The target is a Staphylococcus N-acetyltransferase, or possibly one domain of it: MPLTVQAGRNKFYIGEDETSPQAEITYTFVEEDTIDVTHTFVDPSLRGSGVAKQLFNAVIEKAQNEQLQIIPSCSYVRVQFERDASLQHLLKSSL

The starting binder is a nanobody (VHH): QVQLQESGGGLVQAGGSLRLSCAASGYTDSIWLTGWYRQAPGKEREFVAAIYKAGIPNYADSVKGRFTISRDNAKNTVYLQMNSLKPEDTAVYYCAAVTVGPGYIRSYWGQGTQVTVSS

Predicted structure:
């Protein structure tokens, strides 16, 4: 199966079933302009394939297109922000 | 709740060095990053440097190569080593920390320490 990122209800995912995906990144709106990115899961069989980064990139694209700010509750998401200073403007304004 | 206390500011000649310290107390386990901002009279507060919990530093372009941020986890203290200081580095330097958890992100600020660089 191709590793295609799909949009779901408060998530992006890979797999045939949105409710039991092979990989996903989930978020919730905490304010009209702010999402809390809460969870990243990748099935062990897909580890090392770059799918977590693909899912993260989909969240970033959504935030840019919809002018959203991000709360990085998920540890995977925090690491991505640490590694790429160009994304810092998307963090919910705390500094 | 996090409390931040800056120290190490002062008067120094251009070309000189200072080391700022920011000691954190309270619920420090939730700190994701700690950094420094500065504000000169009549100007907006600007970013200087930050260090993430993972140890990754980030710097403003104006200070790259001259300033180094570091952290001593045992003391819950972040340092800013400022070398090759210029008169334009004159400002009040503020320590700031960002905490993050489920559904929240919060910032905390120290009261600032004056750095004055004479020509």
């Amino acid at each position: 199966m191709p590793l295609t990122v799909q949009a779901g209800r408060n998530k992006f995912y890979i797999g045939e079933d949105e409710t039991s995906p092979q990989a996903e990144i989930t978020y919730t709106f905490v304010e009209e302009d702010t999402i809390d990115v809460t969870h990243t899961f990748v099935d062990p069989s897909l580890r090392g394939s770059g799918v977590a980064k693909q899912l993260f990139n989909a969240v970033i694209e959504k935030a840019q297109n919809e002018q959203l700010q991000i709360i990085p509750s998920c540890s995977y998401v925090r690491v991505q922000f640490e590694r790429d200073a160009s994304l810092q403007h998307l963090l919910k304004s705390s500094l | 709740q996090v409390q931040l206390q800056e120290s190490g500011g002062g008067l120094v000649q251009a070309g000189g060095s200072l080391r700022l310290s920011c000691a954190a107390s309270g619920y420090t386990d939730s700190i994701w990053l700690t950094g420094w901002y500065r504000q000169a009279p009549g100007k907006e507060r600007e970013f200087v440097a930050a260090i993430y919990k993972a140890g990754i530093p980030n710097y403003a372009d104006s200070v790259k190569g001259r300033f180094t941020i570091s952290r001593d986890n045992a003391k819950n203290t972040v340092y800013l080593q400022m070398n090759s200081l210029k008169p334009e580095d004159t400002a009040v330097y503020y320590c700031a920390a960002v905490t993050v958890g489920p559904g929240y992100i919060r910032s905390y600020w120290g009261q600032g320490t004056q750095v004055t660089v004479s020509s």

Residues are numbered sequentially along each chain, without an antibody scheme. The site spans target strand residues Asp36, Ile71 and Pro72, helical residues Arg78, Phe81, Glu82 and Gln88, and loop residues Ser73 and Leu91 to Leu95. The binder's CDR1 and CDR2 meet the helical part, CDR3 reaches the strands and loops, and framework aromatics touch target Leu95. All structures and binding outcomes here are computed, and none has been measured.

## Step 1: p.Val100Ile

The predicted outcome of p.Val100Ile is no real change in binding. In CDR3, isoleucine keeps valine's contact with target Pro72 and also reaches Arg78, with no evident benefit. The starting design remains the baseline, the best design so far.

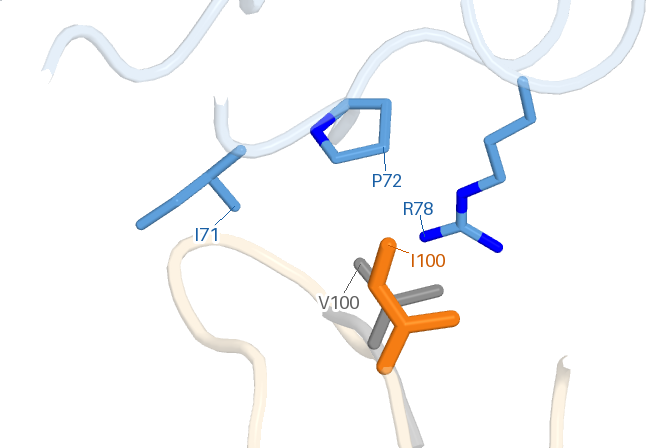
Binder p.Val100Ile beside target Pro72 and Arg78, with the old side chain gray, the new one orange and target residues blue. Dashes in these pictures mark polar contacts in a single prediction; the description keeps to bonds found in a majority of the models.

## Step 2: p.Gly103His

Consider p.Gly103His, which is predicted to worsen binding greatly. The backbone of this CDR3 glycine hydrogen-bonds to target Asp36 and Ser73, whereas the histidine variant cannot be placed reliably. The loop may need glycine's small size or flexibility, and Gly103 stays.

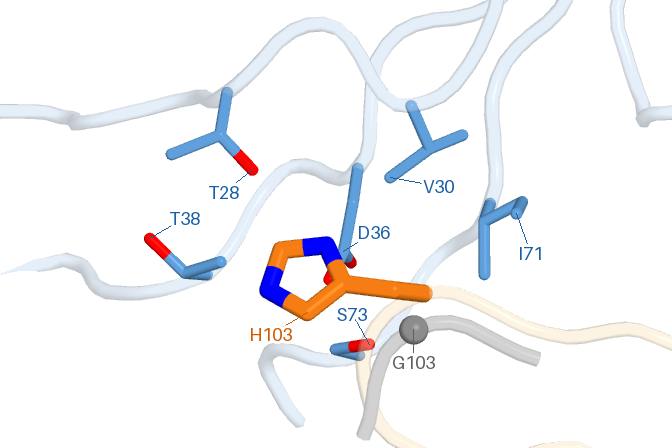
Binder p.Gly103His, overlaid on the baseline pose, near target Asp36 and Ser73.

## Step 3: p.Tyr52Trp

If p.Tyr52Trp is made, binding is expected to be far better. In CDR2, tyrosine rests against target Glu82 and hydrogen-bonds to Gln88. Tryptophan keeps Glu82 and trades the bond for contact with target Phe81, so its broader ring may cover the helical surface better. Binder Ile105 also gains target Pro72 and Leu91, while binder Ser107 exchanges contact with target Leu95 for a backbone bond to Ser93. Trp52 enters the baseline.

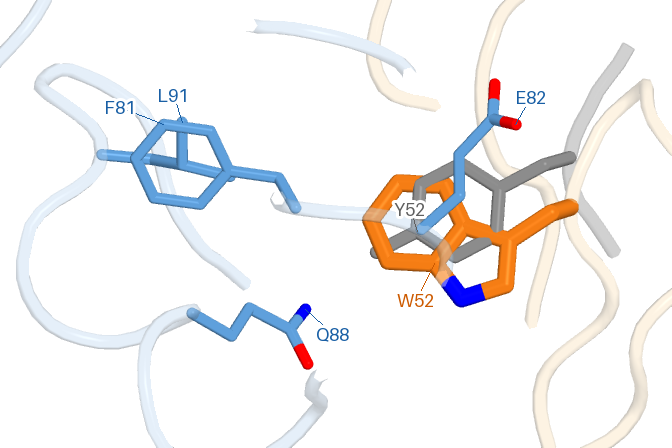
Binder p.Tyr52Trp with target Phe81, Glu82 and Gln88.

## Step 4: p.Val98Leu

With p.Val98Leu on the binder, predicted binding rises above the baseline. Valine in this CDR3 position touches only target Leu95. The longer leucine also lies against Ser93 and Ser94, probably filling space along that loop, and is carried forward.

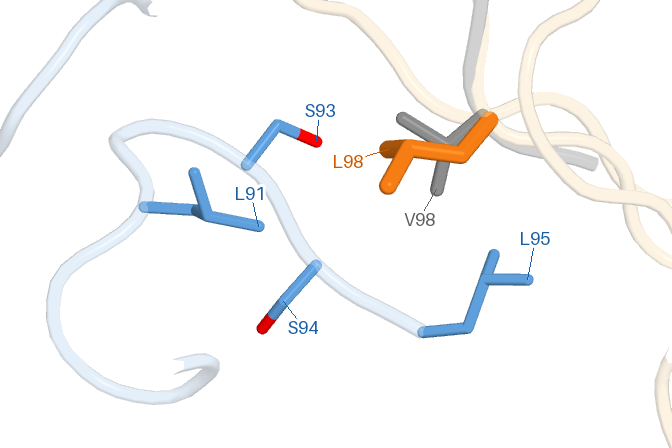
Binder p.Val98Leu with target Ser93, Ser94 and Leu95.

## Step 5: p.Ser107Tyr

The outcome of p.Ser107Tyr is a large loss of predicted binding. In CDR3, serine's backbone bond to target Ser93 gives way to a tyrosine that bonds to the Lys92 backbone and touches Ser93 and Ser94. However, binder Leu33, Tyr37 and Ala96 all lose target Leu95, suggesting that the ring displaces the target's tail. Ser107 stays.

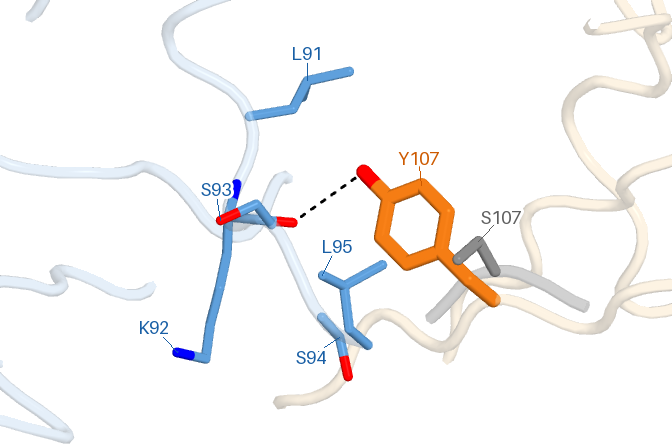
Binder p.Ser107Tyr along target Leu91 to Leu95.

## Step 6: p.Trp32His

Consider p.Trp32His, which sharply worsens modelled binding. The CDR1 tryptophan nestles among target Pro72, Arg78, Phe81, Glu82 and Leu91 and hydrogen-bonds to Glu82. Histidine instead bonds to target Ser73 in a different binding pose, its smaller, more polar ring apparently unable to anchor this patch. Trp32 is retained.

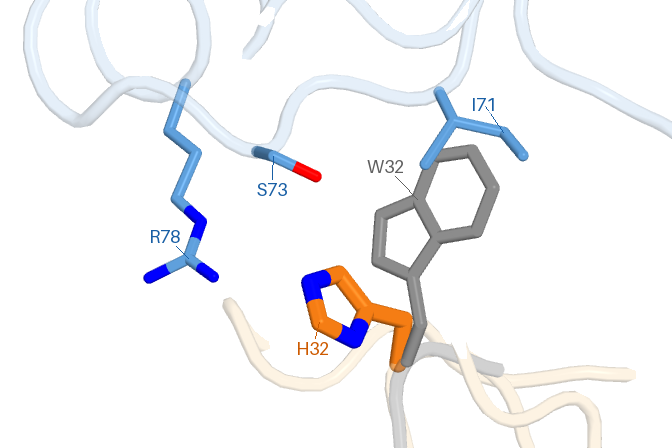
Binder p.Trp32His, with the old binder overlaid on the new pose, near target Ile71, Ser73 and Arg78.

## Step 7: p.Pro102His

If p.Pro102His is made, binding is expected to be comparable. Either residue only grazes target Ser73, so this CDR3 side chain probably contributes little directly. The baseline keeps proline.

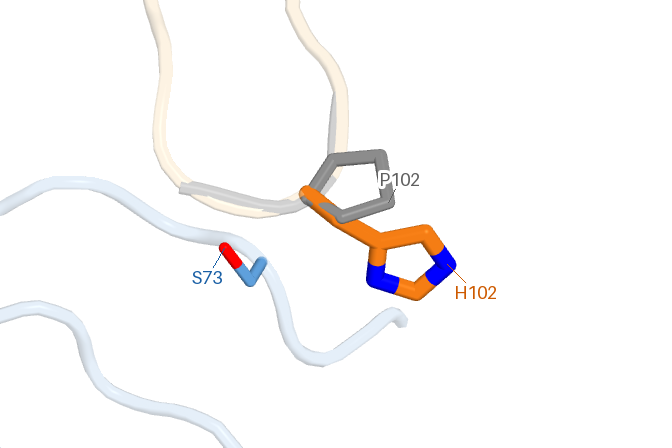
Binder p.Pro102His beside target Ser73.

## Step 8: p.Lys53Ser and p.Ile105Leu

With p.Lys53Ser and p.Ile105Leu on the binder, computed binding goes up. Position 53 in CDR2 makes no lasting target contact in either form. In CDR3, leucine meets the same target residues as isoleucine: Ile71, Pro72, Leu91, Lys92 and Ser93. Binder Gly103 shifts its backbone bond from target Ser73 to Asp36, while binder Val100 and Ser107 lose target Arg78 and Ser93, respectively. These contacts do not reveal which mutation helps, and both enter the baseline.

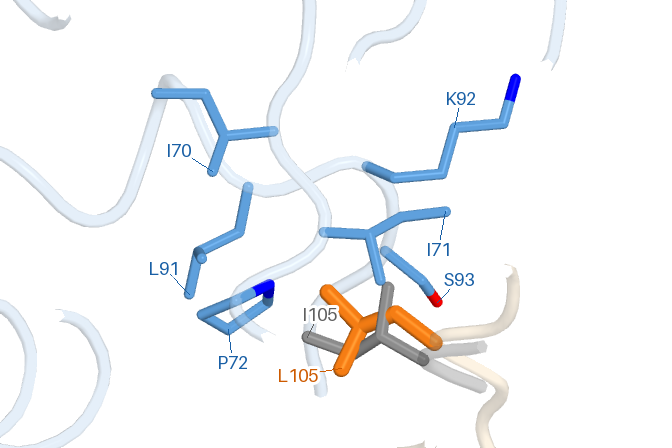
Binder p.Ile105Leu with target Ile71, Pro72 and Leu91 to Ser93.

## Step 9: p.Gly35Asp and p.Gly103Asn

The predicted outcome of p.Gly35Asp with p.Gly103Asn is a large loss of binding. Binder Asn103 keeps the backbone bond to target Asp36 and adds contact with Val30. In CDR1, Asp35 loses glycine's faint contact with target Leu95, which also parts from binder Leu33, Tyr37 and Ala96. A charge may disturb this hydrophobic cluster, although either mutation could be responsible. Neither is kept.

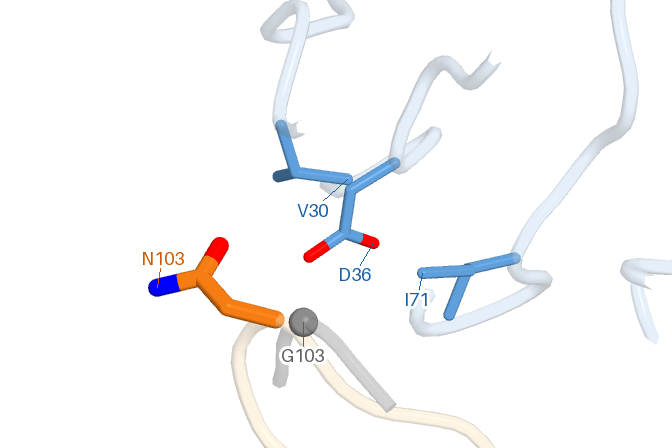
Binder p.Gly103Asn with target Val30 and Asp36.

## Step 10: p.Leu105Ile

Consider p.Leu105Ile, which worsens predicted binding. Isoleucine loses target Ile71, and the bond to target Ser73 passes from binder Gly101 to Gly103. Because binder Ser53 remains, this reversal isolates a benefit of leucine, whose branching farther from the backbone may fit better. Leu105 stays.

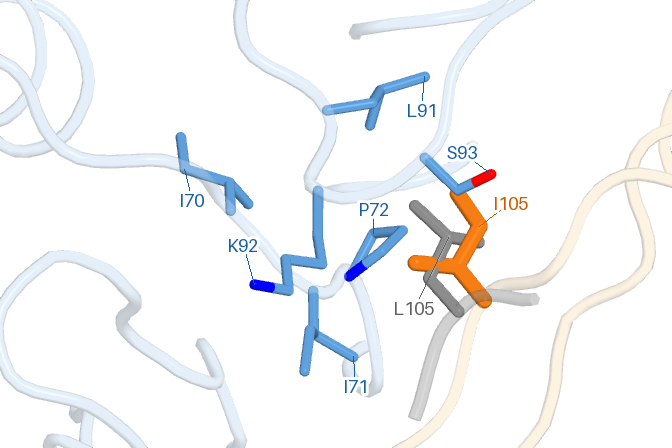
Binder p.Leu105Ile with target Ile71, Pro72 and Leu91.

## Step 11: p.Gly35Arg and p.Leu98Thr

If p.Gly35Arg and p.Leu98Thr are made, binding is expected to be far poorer. Arginine bonds to target Gln88 and CDR2 gains contacts, but threonine gives up leucine's hold on target Ser93 to Leu95. Binder Leu33, Tyr37 and Ala96 lose target Leu95 too. The lost packing probably outweighs the gains, though the two mutations' effects cannot be separated. The baseline stands.

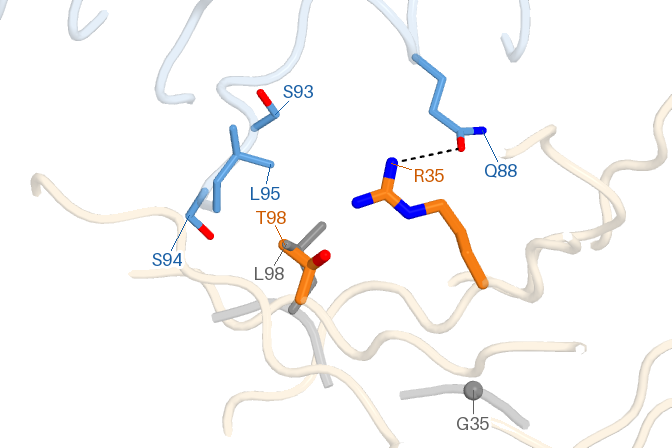
Binder p.Gly35Arg and p.Leu98Thr with target Gln88 and Ser93 to Leu95.

## Step 12: p.Leu105Thr

With p.Leu105Thr on the binder, modelled binding falls far below the baseline. Threonine hydrogen-bonds to target Ser93 but retains only Ile71 among leucine's packing partners. Polar bonds seem a poor substitute for hydrophobic bulk here, and leucine remains.

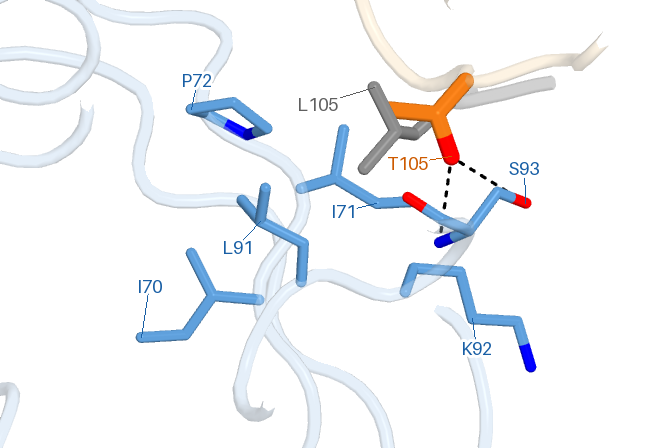
Binder p.Leu105Thr with target Ile71, Pro72 and Ser93.

## Step 13: p.Leu105Val

The outcome of p.Leu105Val is a loss of predicted binding. Valine keeps target Ile71, Pro72 and Lys92 but appears too short to reach Leu91 and Ser93. Binder Leu98 also loses target Ser93, and the CDR3 backbone bonds rearrange. The baseline is unchanged.

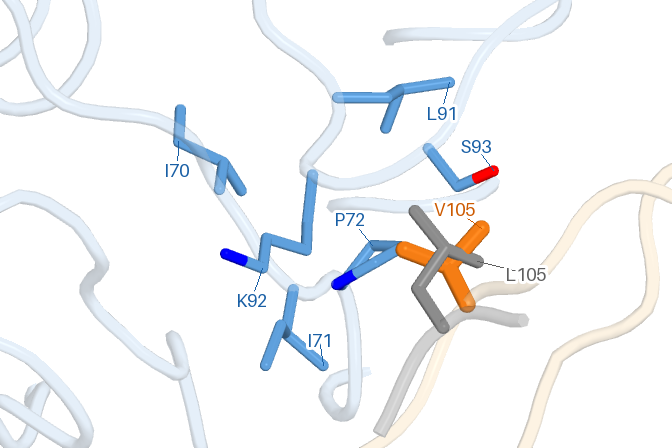
Binder p.Leu105Val with target Ile71, Leu91 and Ser93.

## Step 14: p.Pro102Ser and p.Arg106His

Consider p.Pro102Ser with p.Arg106His, a pair predicted to worsen binding. Before and after, binder position 102 only brushes target Asp36 and Ser73, as position 106 does target Ser93. The contacts do not explain the loss, and neither mutation is kept.

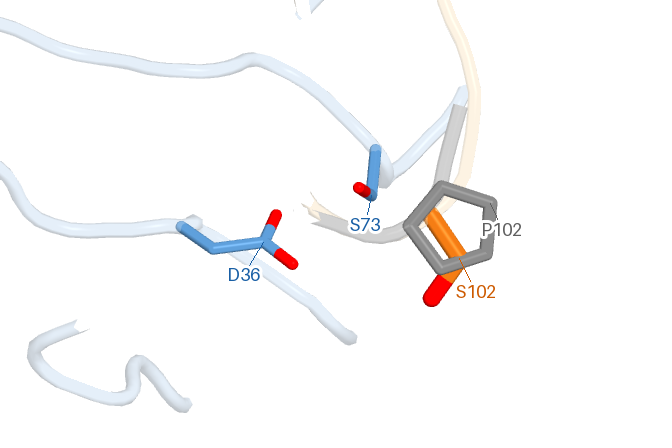
Binder p.Pro102Ser near target Asp36 and Ser73.

## Step 15: p.Leu105Gln

If p.Leu105Gln is made, binding is expected to be poorer. Glutamine bonds to the backbone of target Lys92 and Ser93 but no longer packs against Leu91 or Lys92. Binder Leu33 and Leu98 also lose contacts, while Val100 and Ser107 gain some. Nonpolar packing again seems to matter more than added hydrogen bonds, and Leu105 stays.

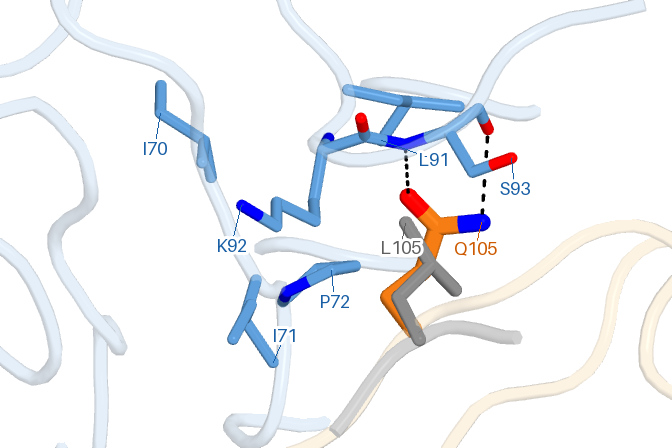
Binder p.Leu105Gln with target Leu91, Lys92 and Ser93.

## Step 16: p.Arg106Tyr

With p.Arg106Tyr on the binder, computed binding is level with the baseline. Both side chains merely skim target Ser93, consistent with a peripheral position in CDR3. Arginine is retained.

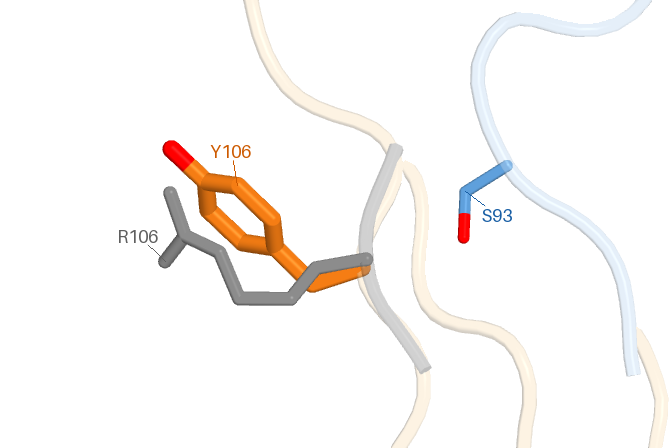
Binder p.Arg106Tyr beside target Ser93.

## Step 17: p.Gly35Leu and p.Trp52Arg

The predicted outcome of p.Gly35Leu with p.Trp52Arg is a large loss of binding. Arginine forms a salt bridge with target Glu82 but lacks tryptophan's baseline contact with Gln88, which the new leucine only grazes. Although new contacts form elsewhere, binder Leu33 and Ala96 lose target Leu95, and binder Leu98 loses target Ser93. Crowding at position 35, removal of the aromatic ring, or both may be responsible. The baseline stands.

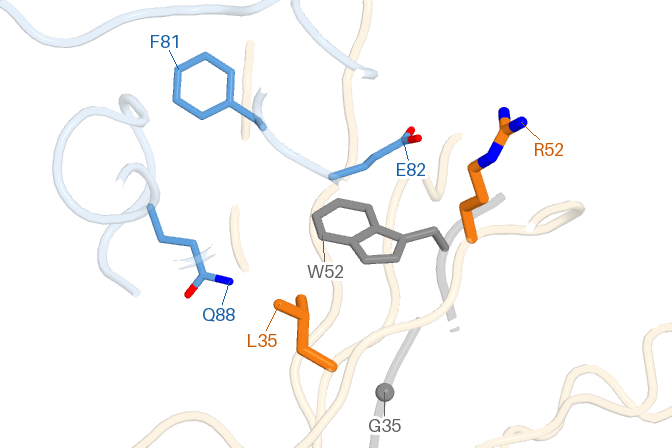
Binder p.Gly35Leu and p.Trp52Arg with target Phe81, Glu82 and Gln88.

## Step 18: p.Val100Leu

Consider p.Val100Leu, which worsens modelled binding. Like isoleucine in step 1, leucine keeps target Pro72 and adds Arg78. Here, however, binder Leu105 loses target Pro72, suggesting that the new leucine's shape interferes with its packing. Val100 stays.

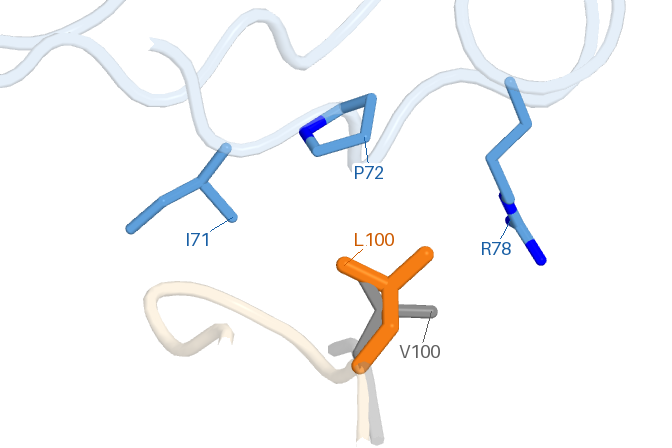
Binder p.Val100Leu with target Pro72 and Arg78.

## The resulting design

The best design carries p.Tyr52Trp, p.Lys53Ser, p.Val98Leu and p.Ile105Leu. It is predicted to bind far better than the start, and its interface is modelled with confidence.

Its sequence is: QVQLQESGGGLVQAGGSLRLSCAASGYTDSIWLTGWYRQAPGKEREFVAAIWSAGIPNYADSVKGRFTISRDNAKNTVYLQMNSLKPEDTAVYYCAALTVGPGYLRSYWGQGTQVTVSS

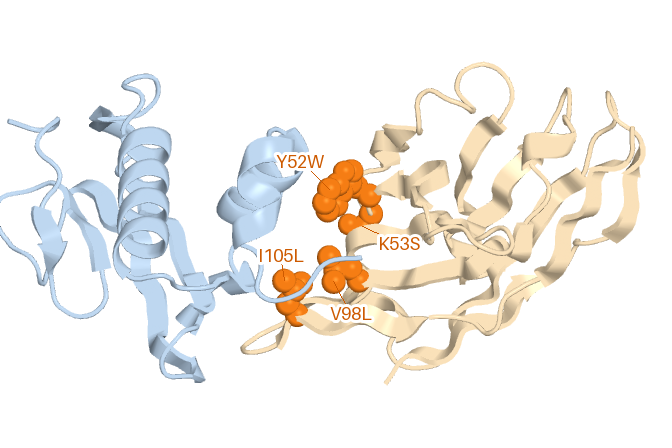
The whole final complex, with the target pale blue, the binder pale orange and side chains that differ from the start as orange spheres.

The predictions favor large aromatics against the target's helical surface: binder Trp32 on the patch around target Phe81, and binder Trp52 against target Glu82 and Gln88. They favor leucine at binder position 105, bridging target Ile71 and Pro72 to the Leu91 loop, and at position 98, which joins binder Leu33, Tyr37, Ala96 and Trp109 around target Leu95. Valine suffices at binder position 100, while binder Gly101 and Gly103 supply backbone bonds to target Ser73 and Asp36.

They disfavor histidine at binder positions 32 and 103, leucine at 100, tyrosine at 107, and polar or beta-branched residues at 105. Binder Gly35 is probably best left alone, although its replacements appear only in pairs. Above all, the predictions favor preserving hydrophobic packing along target Leu91 to Leu95 over trading it for hydrogen bonds or a salt bridge.